The binder covers a patch of its target made of a stretch of helix, several strands and the adjoining loops, where nonpolar side chains lie among charged ones. The target is a nucleotidyl transferase of the AbiEii/AbiGii toxin family from Alphaproteobacteria, possibly a single domain of the protein. The binder is a 63-residue miniprotein that meets it with two helices.

Target sequence: MIPSQNIVEWSQTAPWAEQRQVEQDLIISRALVETFGDPLLASELRFRGGTALNKLHFPEPLRHSEDIDLVRTSAGAIGPILDRLRELLEPFLGPARFEQSKVAPKIRFLVPAEDGGEHPIRLKLEINTRERTAYDPVVMAPFAVENPWFSGASTIPTFSNDAGGALGEDARCESEIGD

Starting binder sequence: MRLTDEELEELKKALEAILDVLERIAFRSKDGDERRLADAIGEIVFNAVEVVMIQQARRRRRR

Backbone model:
Amino acid sequence: MIPSQNIVEWSQTAPWAEQRQVEQDLIISRALVETFGDPLLASELRFRGGTALNKLHFPEPLRHSEDIDLVRTSAGAIGPILDRLRELLEPFLGPARFEQSKVAPKIRFLVPAEDGGEHPIRLKLEINTRERTAYDPVVMAPFAVENPWFSGASTIPTFSNDAGGALGEDARCESEIGD
Amino acid sequence: MRLTDEELEELKKALEAILDVLERIAFRSKDGDERRLADAIGEIVFNAVEVVMIQQARRRRRR
């Protein structure tokens, strides 16, 4: 799976107390780059919630986040979105499990942990499909991961009320994950 | 009666194949009761996959 030395290196960027948390942080970071590097998903989805605040807006994460919260901004069938997420994420996360919901479909993964623990790491993506009449503008936040396991970048659409206005500063911070 | 590492992996893949079937039933079915049944069984099988993964992790730690 992820070599332990790469997780340790990531702890320079994401210095959580437990290696499991560092591993999950790295997995989430790759999932974000892969998801928002895809033209369909980048046009249809917006990233928000606690993980968005920690990854895009704060120079130092306030707390560990475990889930990826997404909003679908257009009407239409969700199937193509879920299919594309499966294609992009399963190669490094393993089999996805969908939970049907009219309001917020969920995609779950069980990823073997590299910290010597017996329990797999759970990752959940949740897509809110009930569009609220939100008047907040979409903000494009640069996001990057640099790690021997995975390096990449994408521009992530999020909402301005979640962004806090620190967009330009956050772009540079993500690329300086390791020391 | 210990399963081999290969048998554990085969079991995991079989459970995952069941999940794929249940997902197809849930997406194709026009009957709400069938969809709810497929989702309920799917949750049980998903937890079973996790149990197999715990056993696989225990095997790796004994080395």
């Amino acid at each position: 799976m992820i070599p332990s030395q790469n997780i340790v290196e990531w702890s320079q960027t994401a210095p959580w107390a437990e290696q499991r948390q560092v591993e999950q942080d790295l997995i989430i970071s790759r999932a974000l780059v892969e998801t928002f590097g895809d033209p369909l998903l980048a046009s249809e989805l917006r990233f928000r919630g606690g993980t968005a605040l920690n990854k895009l807006h704060f120079p130092e994460p306030l707390r560990h986040s475990e889930d990826i919260d997404l909003v679908r901004t257009s009407a239409g069938a969700i199937g193509p979105i879920l299919d594309r997420l499966r294609e992009l994420l399963e190669p490094f996360l393993g089999p996805a499990r969908f939970e049907q919901s009219k309001v917020a479909p969920k995609i779950r993964f069980l990823v073997p942990a590299e910290d010597g623990g017996e329990h797999p790491i759970r990752l959940k993506l949740e897509i809110n499909t009930r569009e609220r009449t939100a008047y907040d503008p979409v903000v494009m936040a640069p996001f990057a991961v640099e790690n021997p396991w995975f390096s990449g970048a994408s521009t992530i659409p999020t909402f301005s009320n979640d962004a806090g206005g620190a967009l330009g500063e956050d772009a540079r911070c993500e690329s300086e994950i390791g020391d | 009666m210990r399963l081999t590492d290969e048998e554990l992996e085969e079991l995991k893949k079989a459970l995952e194949a069941i999940l794929d079937v249940l997902e197809r039933i849930a997406f194709r079915s026009k009957d709400g009761d069938e969809r709810r049944l497929a989702d309920a069984i799917g949750e049980i099988v998903f937890n079973a996959v996790e149990v197999v993964m715990i056993q696989q992790a225990r095997r790796r730690r004994r080395r």

All structures and binding effects described here are computed, and only experiments could confirm them. Every edit is in the binder, and each mutant is compared with the parent sequence, meaning the best design up to that point.

What does F27->L, in the binder's first helix, do to binding? The edit is predicted to be tolerated, with little change either way. F27 lies against the target's F98 and Q100, whereas leucine reaches only F98. A smaller nonpolar side chain appears to serve about as well as the ring. The parent sequence stays as it is.

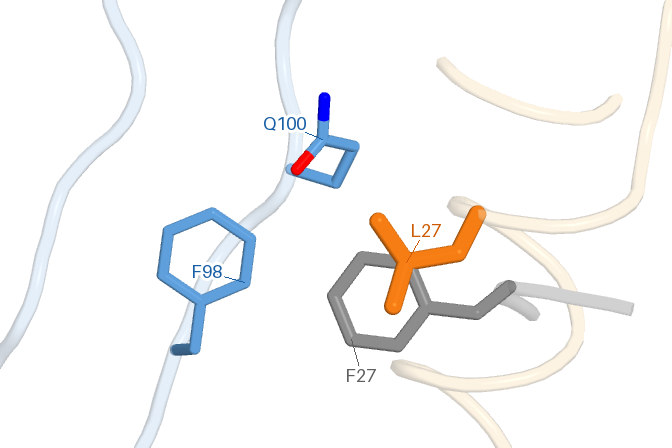
F27->L beside target F98 and Q100, with the old side chain in gray, the new one in orange and target residues in blue. The close-ups each come from a single predicted structure, whose polar contacts are dashed; only those that persist from model to model count as bonds in the text.

How do E23->D, F46->L and E50->Q fare together? The mutant is a poorer predicted binder and is set aside. In the parent sequence, E23 forms a salt bridge with target R86 and touches F98. On the second helix, F46 rests on the target's R97, R108 and L110, while E50 pairs with R122 and meets L110 and P120. The edits shorten an acid, remove a ring and neutralize a charge. Any of these could matter, and the mutant has no reliable modelled placement to tell them apart.

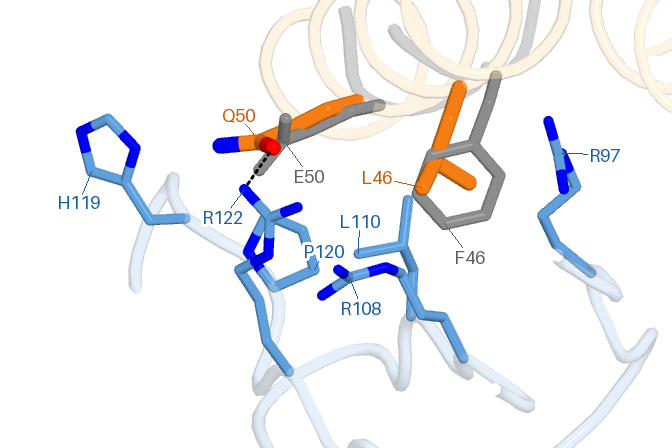
F46->L and E50->Q with target R97, R108, L110, H119, P120 and R122.

What if E23->D is combined with F46->A and M53->W? This combination is expected to reduce affinity, so it is dropped. Binder M53 sits in a nonpolar patch formed by target L110, V111, P112 and P120. Tryptophan brings a bulky, rigid ring to that patch, while alanine removes most of the side chain at position 46 and aspartate shortens the reach toward R86. The mutant's position on the target is uncertain, and no single edit can be blamed.

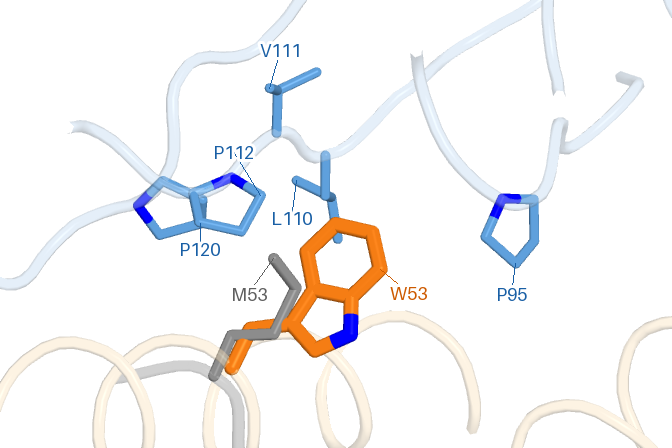
M53->W, laid onto the parent's pose, with target P95, L110, V111, P112 and P120.

How does the binder respond to F46->D alone? The modelled interaction gets weaker, and F46 is retained. An acid might seem a natural partner for the target's R97 and R108, yet no dependable binding arrangement emerges. Arginine also offers a flat face and a hydrocarbon stem, so these residues and L110 probably suit a broad ring better than a small charged group.

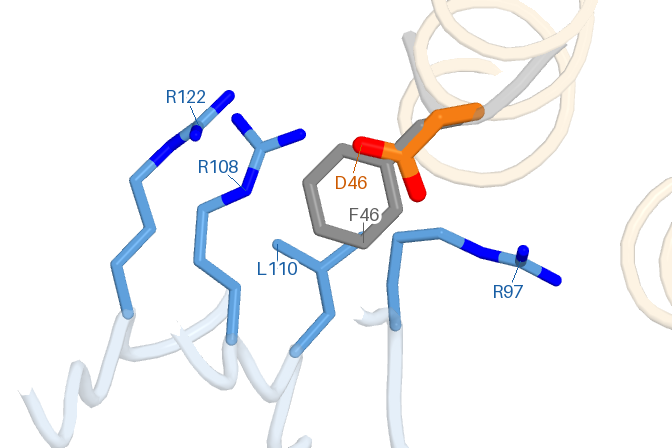
F46->D, laid onto the parent's pose, with target R97, R108, L110 and R122.

Does R58->W, near the end of the second helix, make a difference? Predicted affinity stays about level, and the edit is not adopted. R58 lies along target E118 and forms a salt bridge with it, while tryptophan only grazes that residue. The bridge seems dispensable, perhaps because binder R61 also pairs with E118 in the parent sequence.

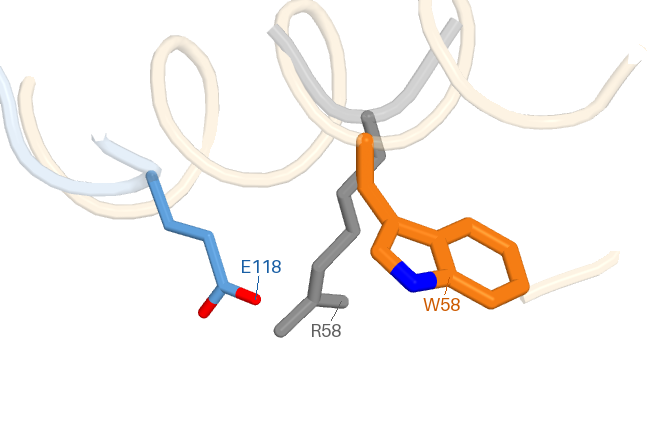
R58->W next to target E118.

What follows from making E16->Q, E50->K and M53->K at once? The calculation disfavors this mutant, which goes no further. Binder E16, which touches target P95, loses its charge. Lysine at 50 puts a positive charge where an acid pairs with target R122, and lysine at 53 brings another to the nonpolar patch. Both lysines are plausible liabilities, but the edits are not separated and the new contacts cannot be modelled with confidence.

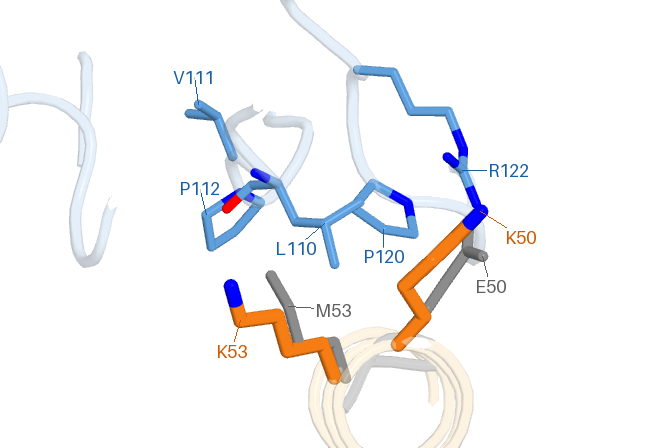
M53->K and E50->K, laid onto the parent's pose, with target L110, V111, P112, P120 and R122.

What is the effect of F27->M? The calculation rates it about equal to the parent sequence, which is kept. Like leucine, methionine holds on to target F98 and gives up Q100. This again suggests that position 27 does not need an aromatic ring.

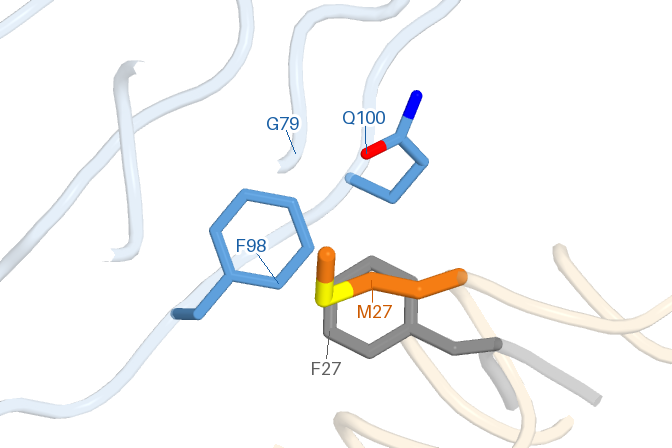
F27->M with target G79, F98 and Q100.

How does M53->Q compare with the parent sequence? It is predicted to be damaging and is discarded. Glutamine is close to methionine in length and flexibility, but ends in a polar amide. No trustworthy complex is obtained, so the explanation is an inference: the target's L110, V111, P112 and P120 offer an amide little in exchange for the water it would shed.

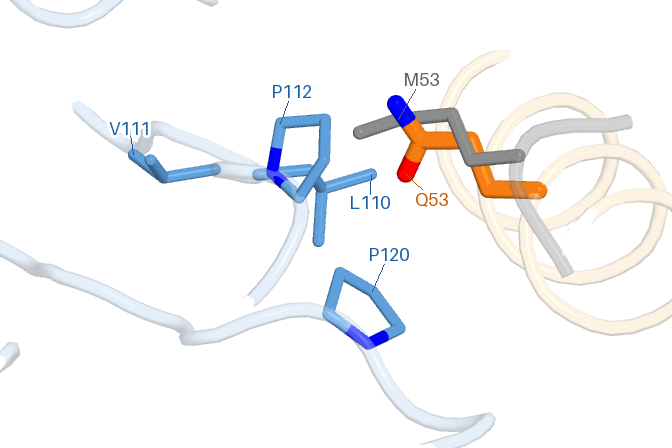
M53->Q facing target L110, V111, P112 and P120.

What happens with F46->H, E50->Q and M53->F? Together they are expected to reduce affinity, and none is carried forward. Histidine offers target R97, R108 and L110 a smaller, more polar ring. Glutamine cannot form the salt bridge to R122, and phenylalanine is stiffer and wider than methionine. With the binding geometry unresolved, each edit's share remains unknown.

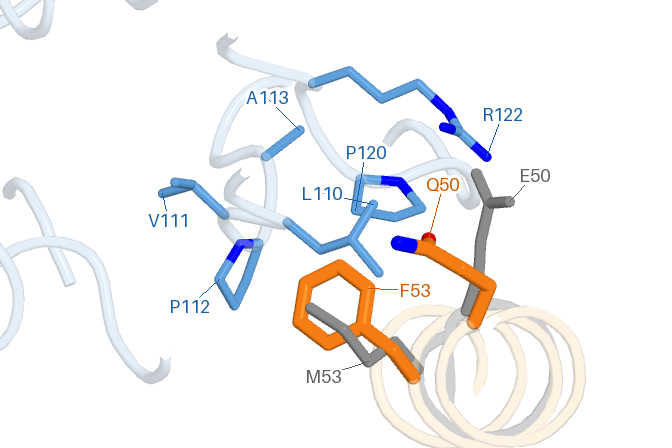
M53->F and E50->Q, laid onto the parent's pose, with target L110, V111, P112, A113, P120 and R122.

What does M53->W do by itself? The modelled interaction weakens, so methionine stays. Tryptophan has ample nonpolar surface for the patch around target L110 and P112, yet the mutant cannot be placed there reliably. Taken with M53->Q, this suggests that the site needs both nonpolar character and a slim, adaptable shape.

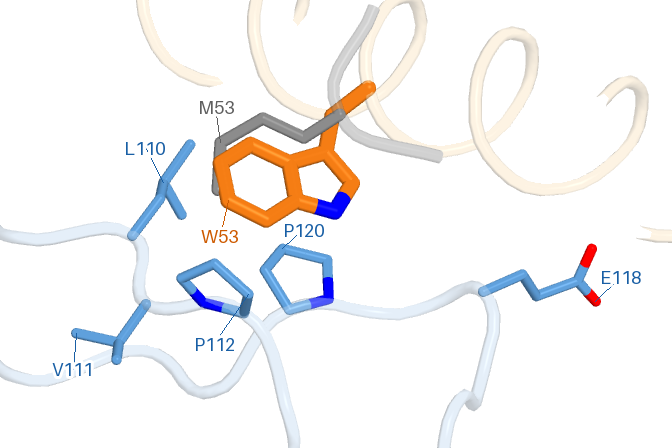
M53->W with target L110, V111, P112, E118 and P120.

How does E16->I, in the first helix, affect the design? It is expected to enhance affinity, and this mutant becomes the parent sequence. Both side chains touch target P95, but isoleucine is the more natural neighbor for a nonpolar proline ring. The second helix also gains contacts: binder G42 makes a backbone hydrogen bond to target R97, F46 reaches A96, and V49 meets P95. The benefit may therefore come partly from a closer overall fit.

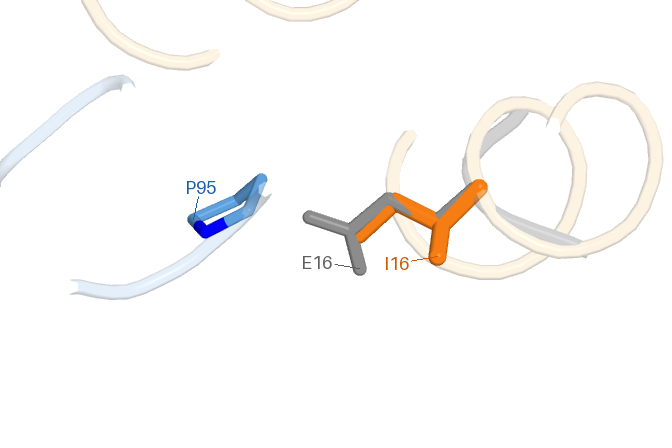
E16->I beside target P95.

With I16 in place, what does F27->V do? The edit is predicted to be tolerated, with no clear gain, and is not taken up here. Valine keeps the contact with target Q100 and loses F98, the reverse of leucine and methionine. Neither contact, on its own, appears essential at this position.

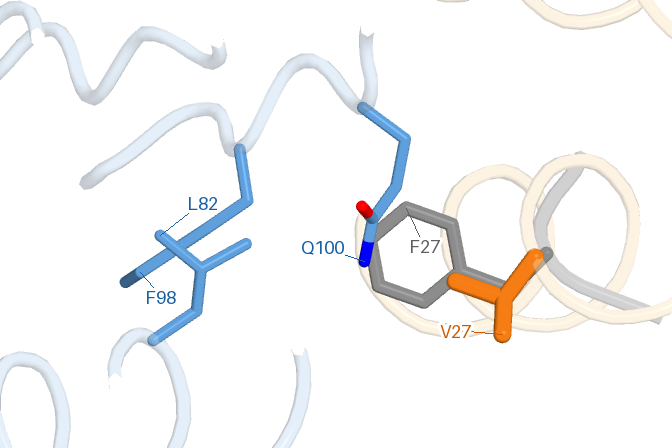
F27->V with target L82, F98 and Q100.

What comes of E23->Y? The mutant is a better predicted binder and takes over as the parent sequence. Glutamate's salt bridge to target R86 is gone. Instead, the tyrosine lies against L82, D83 and F98 and hydrogen-bonds to both the side chain and backbone of D83. A ring with a polar tip seems well suited to this mixed surface.

Other contacts shift too. Binder F27 reaches target I78, F46 reaches F109, and D39 forms a salt bridge with R97. Binder E43 loses its bridges to R97 and R108, but also escapes the like charge of target E99.

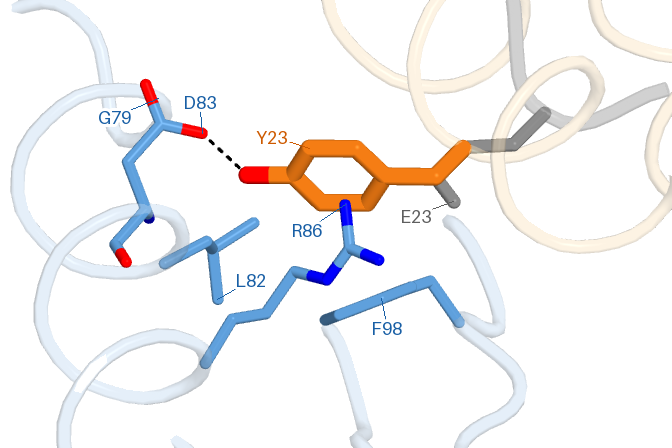
E23->Y with target G79, L82, D83, R86 and F98.

How do R28->Q, D39->S and M53->W perform as a set? They are predicted to be severely damaging, and the parent sequence is unchanged. Binder R28 only brushes target D83, whereas D39 holds R97 through a salt bridge and a backbone hydrogen bond. Serine cannot supply that charge, and M53->W is already disfavored alone in the starting design. Both may contribute, but the calculation finds no convincing complex and does not apportion the loss.

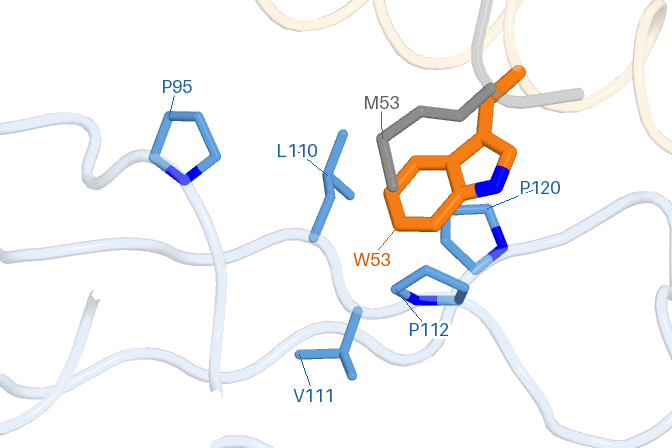
M53->W with target P95, L110, V111, P112 and P120.

What is the result of combining F27->V, R28->Y and F46->W? The modelled interaction gets stronger, and all three edits enter the parent sequence. Y28 replaces arginine's glancing contact by settling against target G79 and D83, with hydrogen bonds to the G79 backbone and to D83. W46 keeps phenylalanine's contacts with A96, R97, R108, F109 and L110 and extends to P95. V27 retains L82 and F98 while releasing I78 and Q100.

Elsewhere, binder R24 gains a salt bridge with target D83 and A26 meets F98, while V49 loses touch with P95 and L110. The new aromatic side chains are plausible sources of the gain, but neither is tested alone, so the credit belongs to the set.

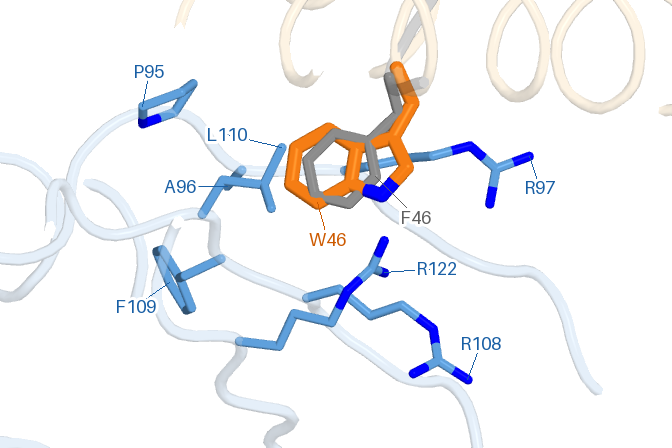
F46->W with target P95, A96, R97, R108, F109, L110 and R122.

Does G42->A, in the second helix, change the prediction? Expected affinity is essentially the same, and glycine is kept. G42 makes a backbone hydrogen bond to target R97, whereas alanine is only in faint contact with it. Meanwhile, binder R61 gains a salt bridge with target E118, and binder D20 no longer sits close to the like-charged E90. These small changes may offset one another.

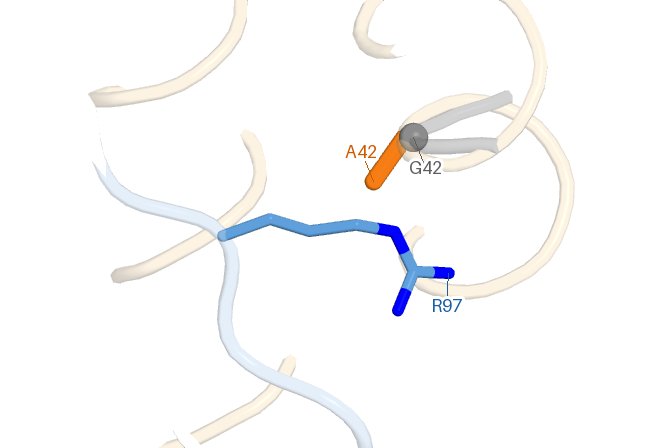
G42->A beside target R97.

The best design overall carries E16->I, E23->Y, F27->V, R28->Y and F46->W. It is a far better predicted binder than the starting design, and its interface is modelled with confidence.

Final binder sequence: MRLTDEELEELKKALIAILDVLYRIAVYSKDGDERRLADAIGEIVWNAVEVVMIQQARRRRRR

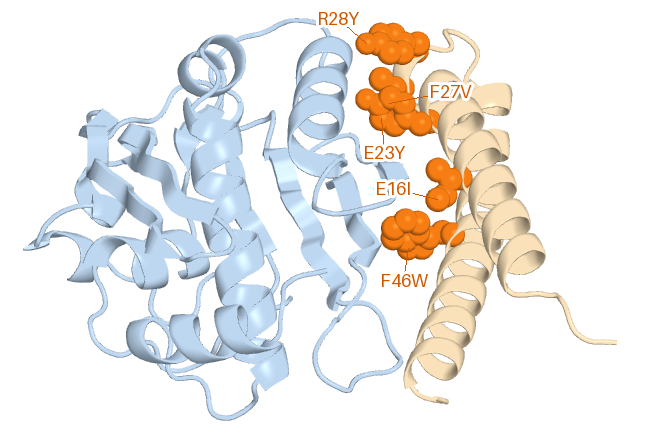
The final complex, with the target in pale blue, the binder in pale orange and the side chains that differ from the start as orange spheres.

For this target, the predictions favor a first helix with nonpolar I16 against target P95 and a tyrosine at 23 that spans L82 and F98 while hydrogen-bonding to D83. Binder Y28 and R24 also engage D83, though their separate value is untested. Position 27 accepts a range of nonpolar side chains.

On the second helix, they favor a large aromatic residue at 46, lying across the target's P95 to R97 and R108 to L110, and a flexible, nonpolar methionine at 53 against L110, P112 and P120. The binder's acids D39 and E50, paired with target R97 and R122, look worth keeping, although they are only edited in combinations. The salt bridge from binder R58 appears optional. The clearest choices to avoid, by these predictions, are aspartate at 46 and either a polar amide or a bulky tryptophan at 53.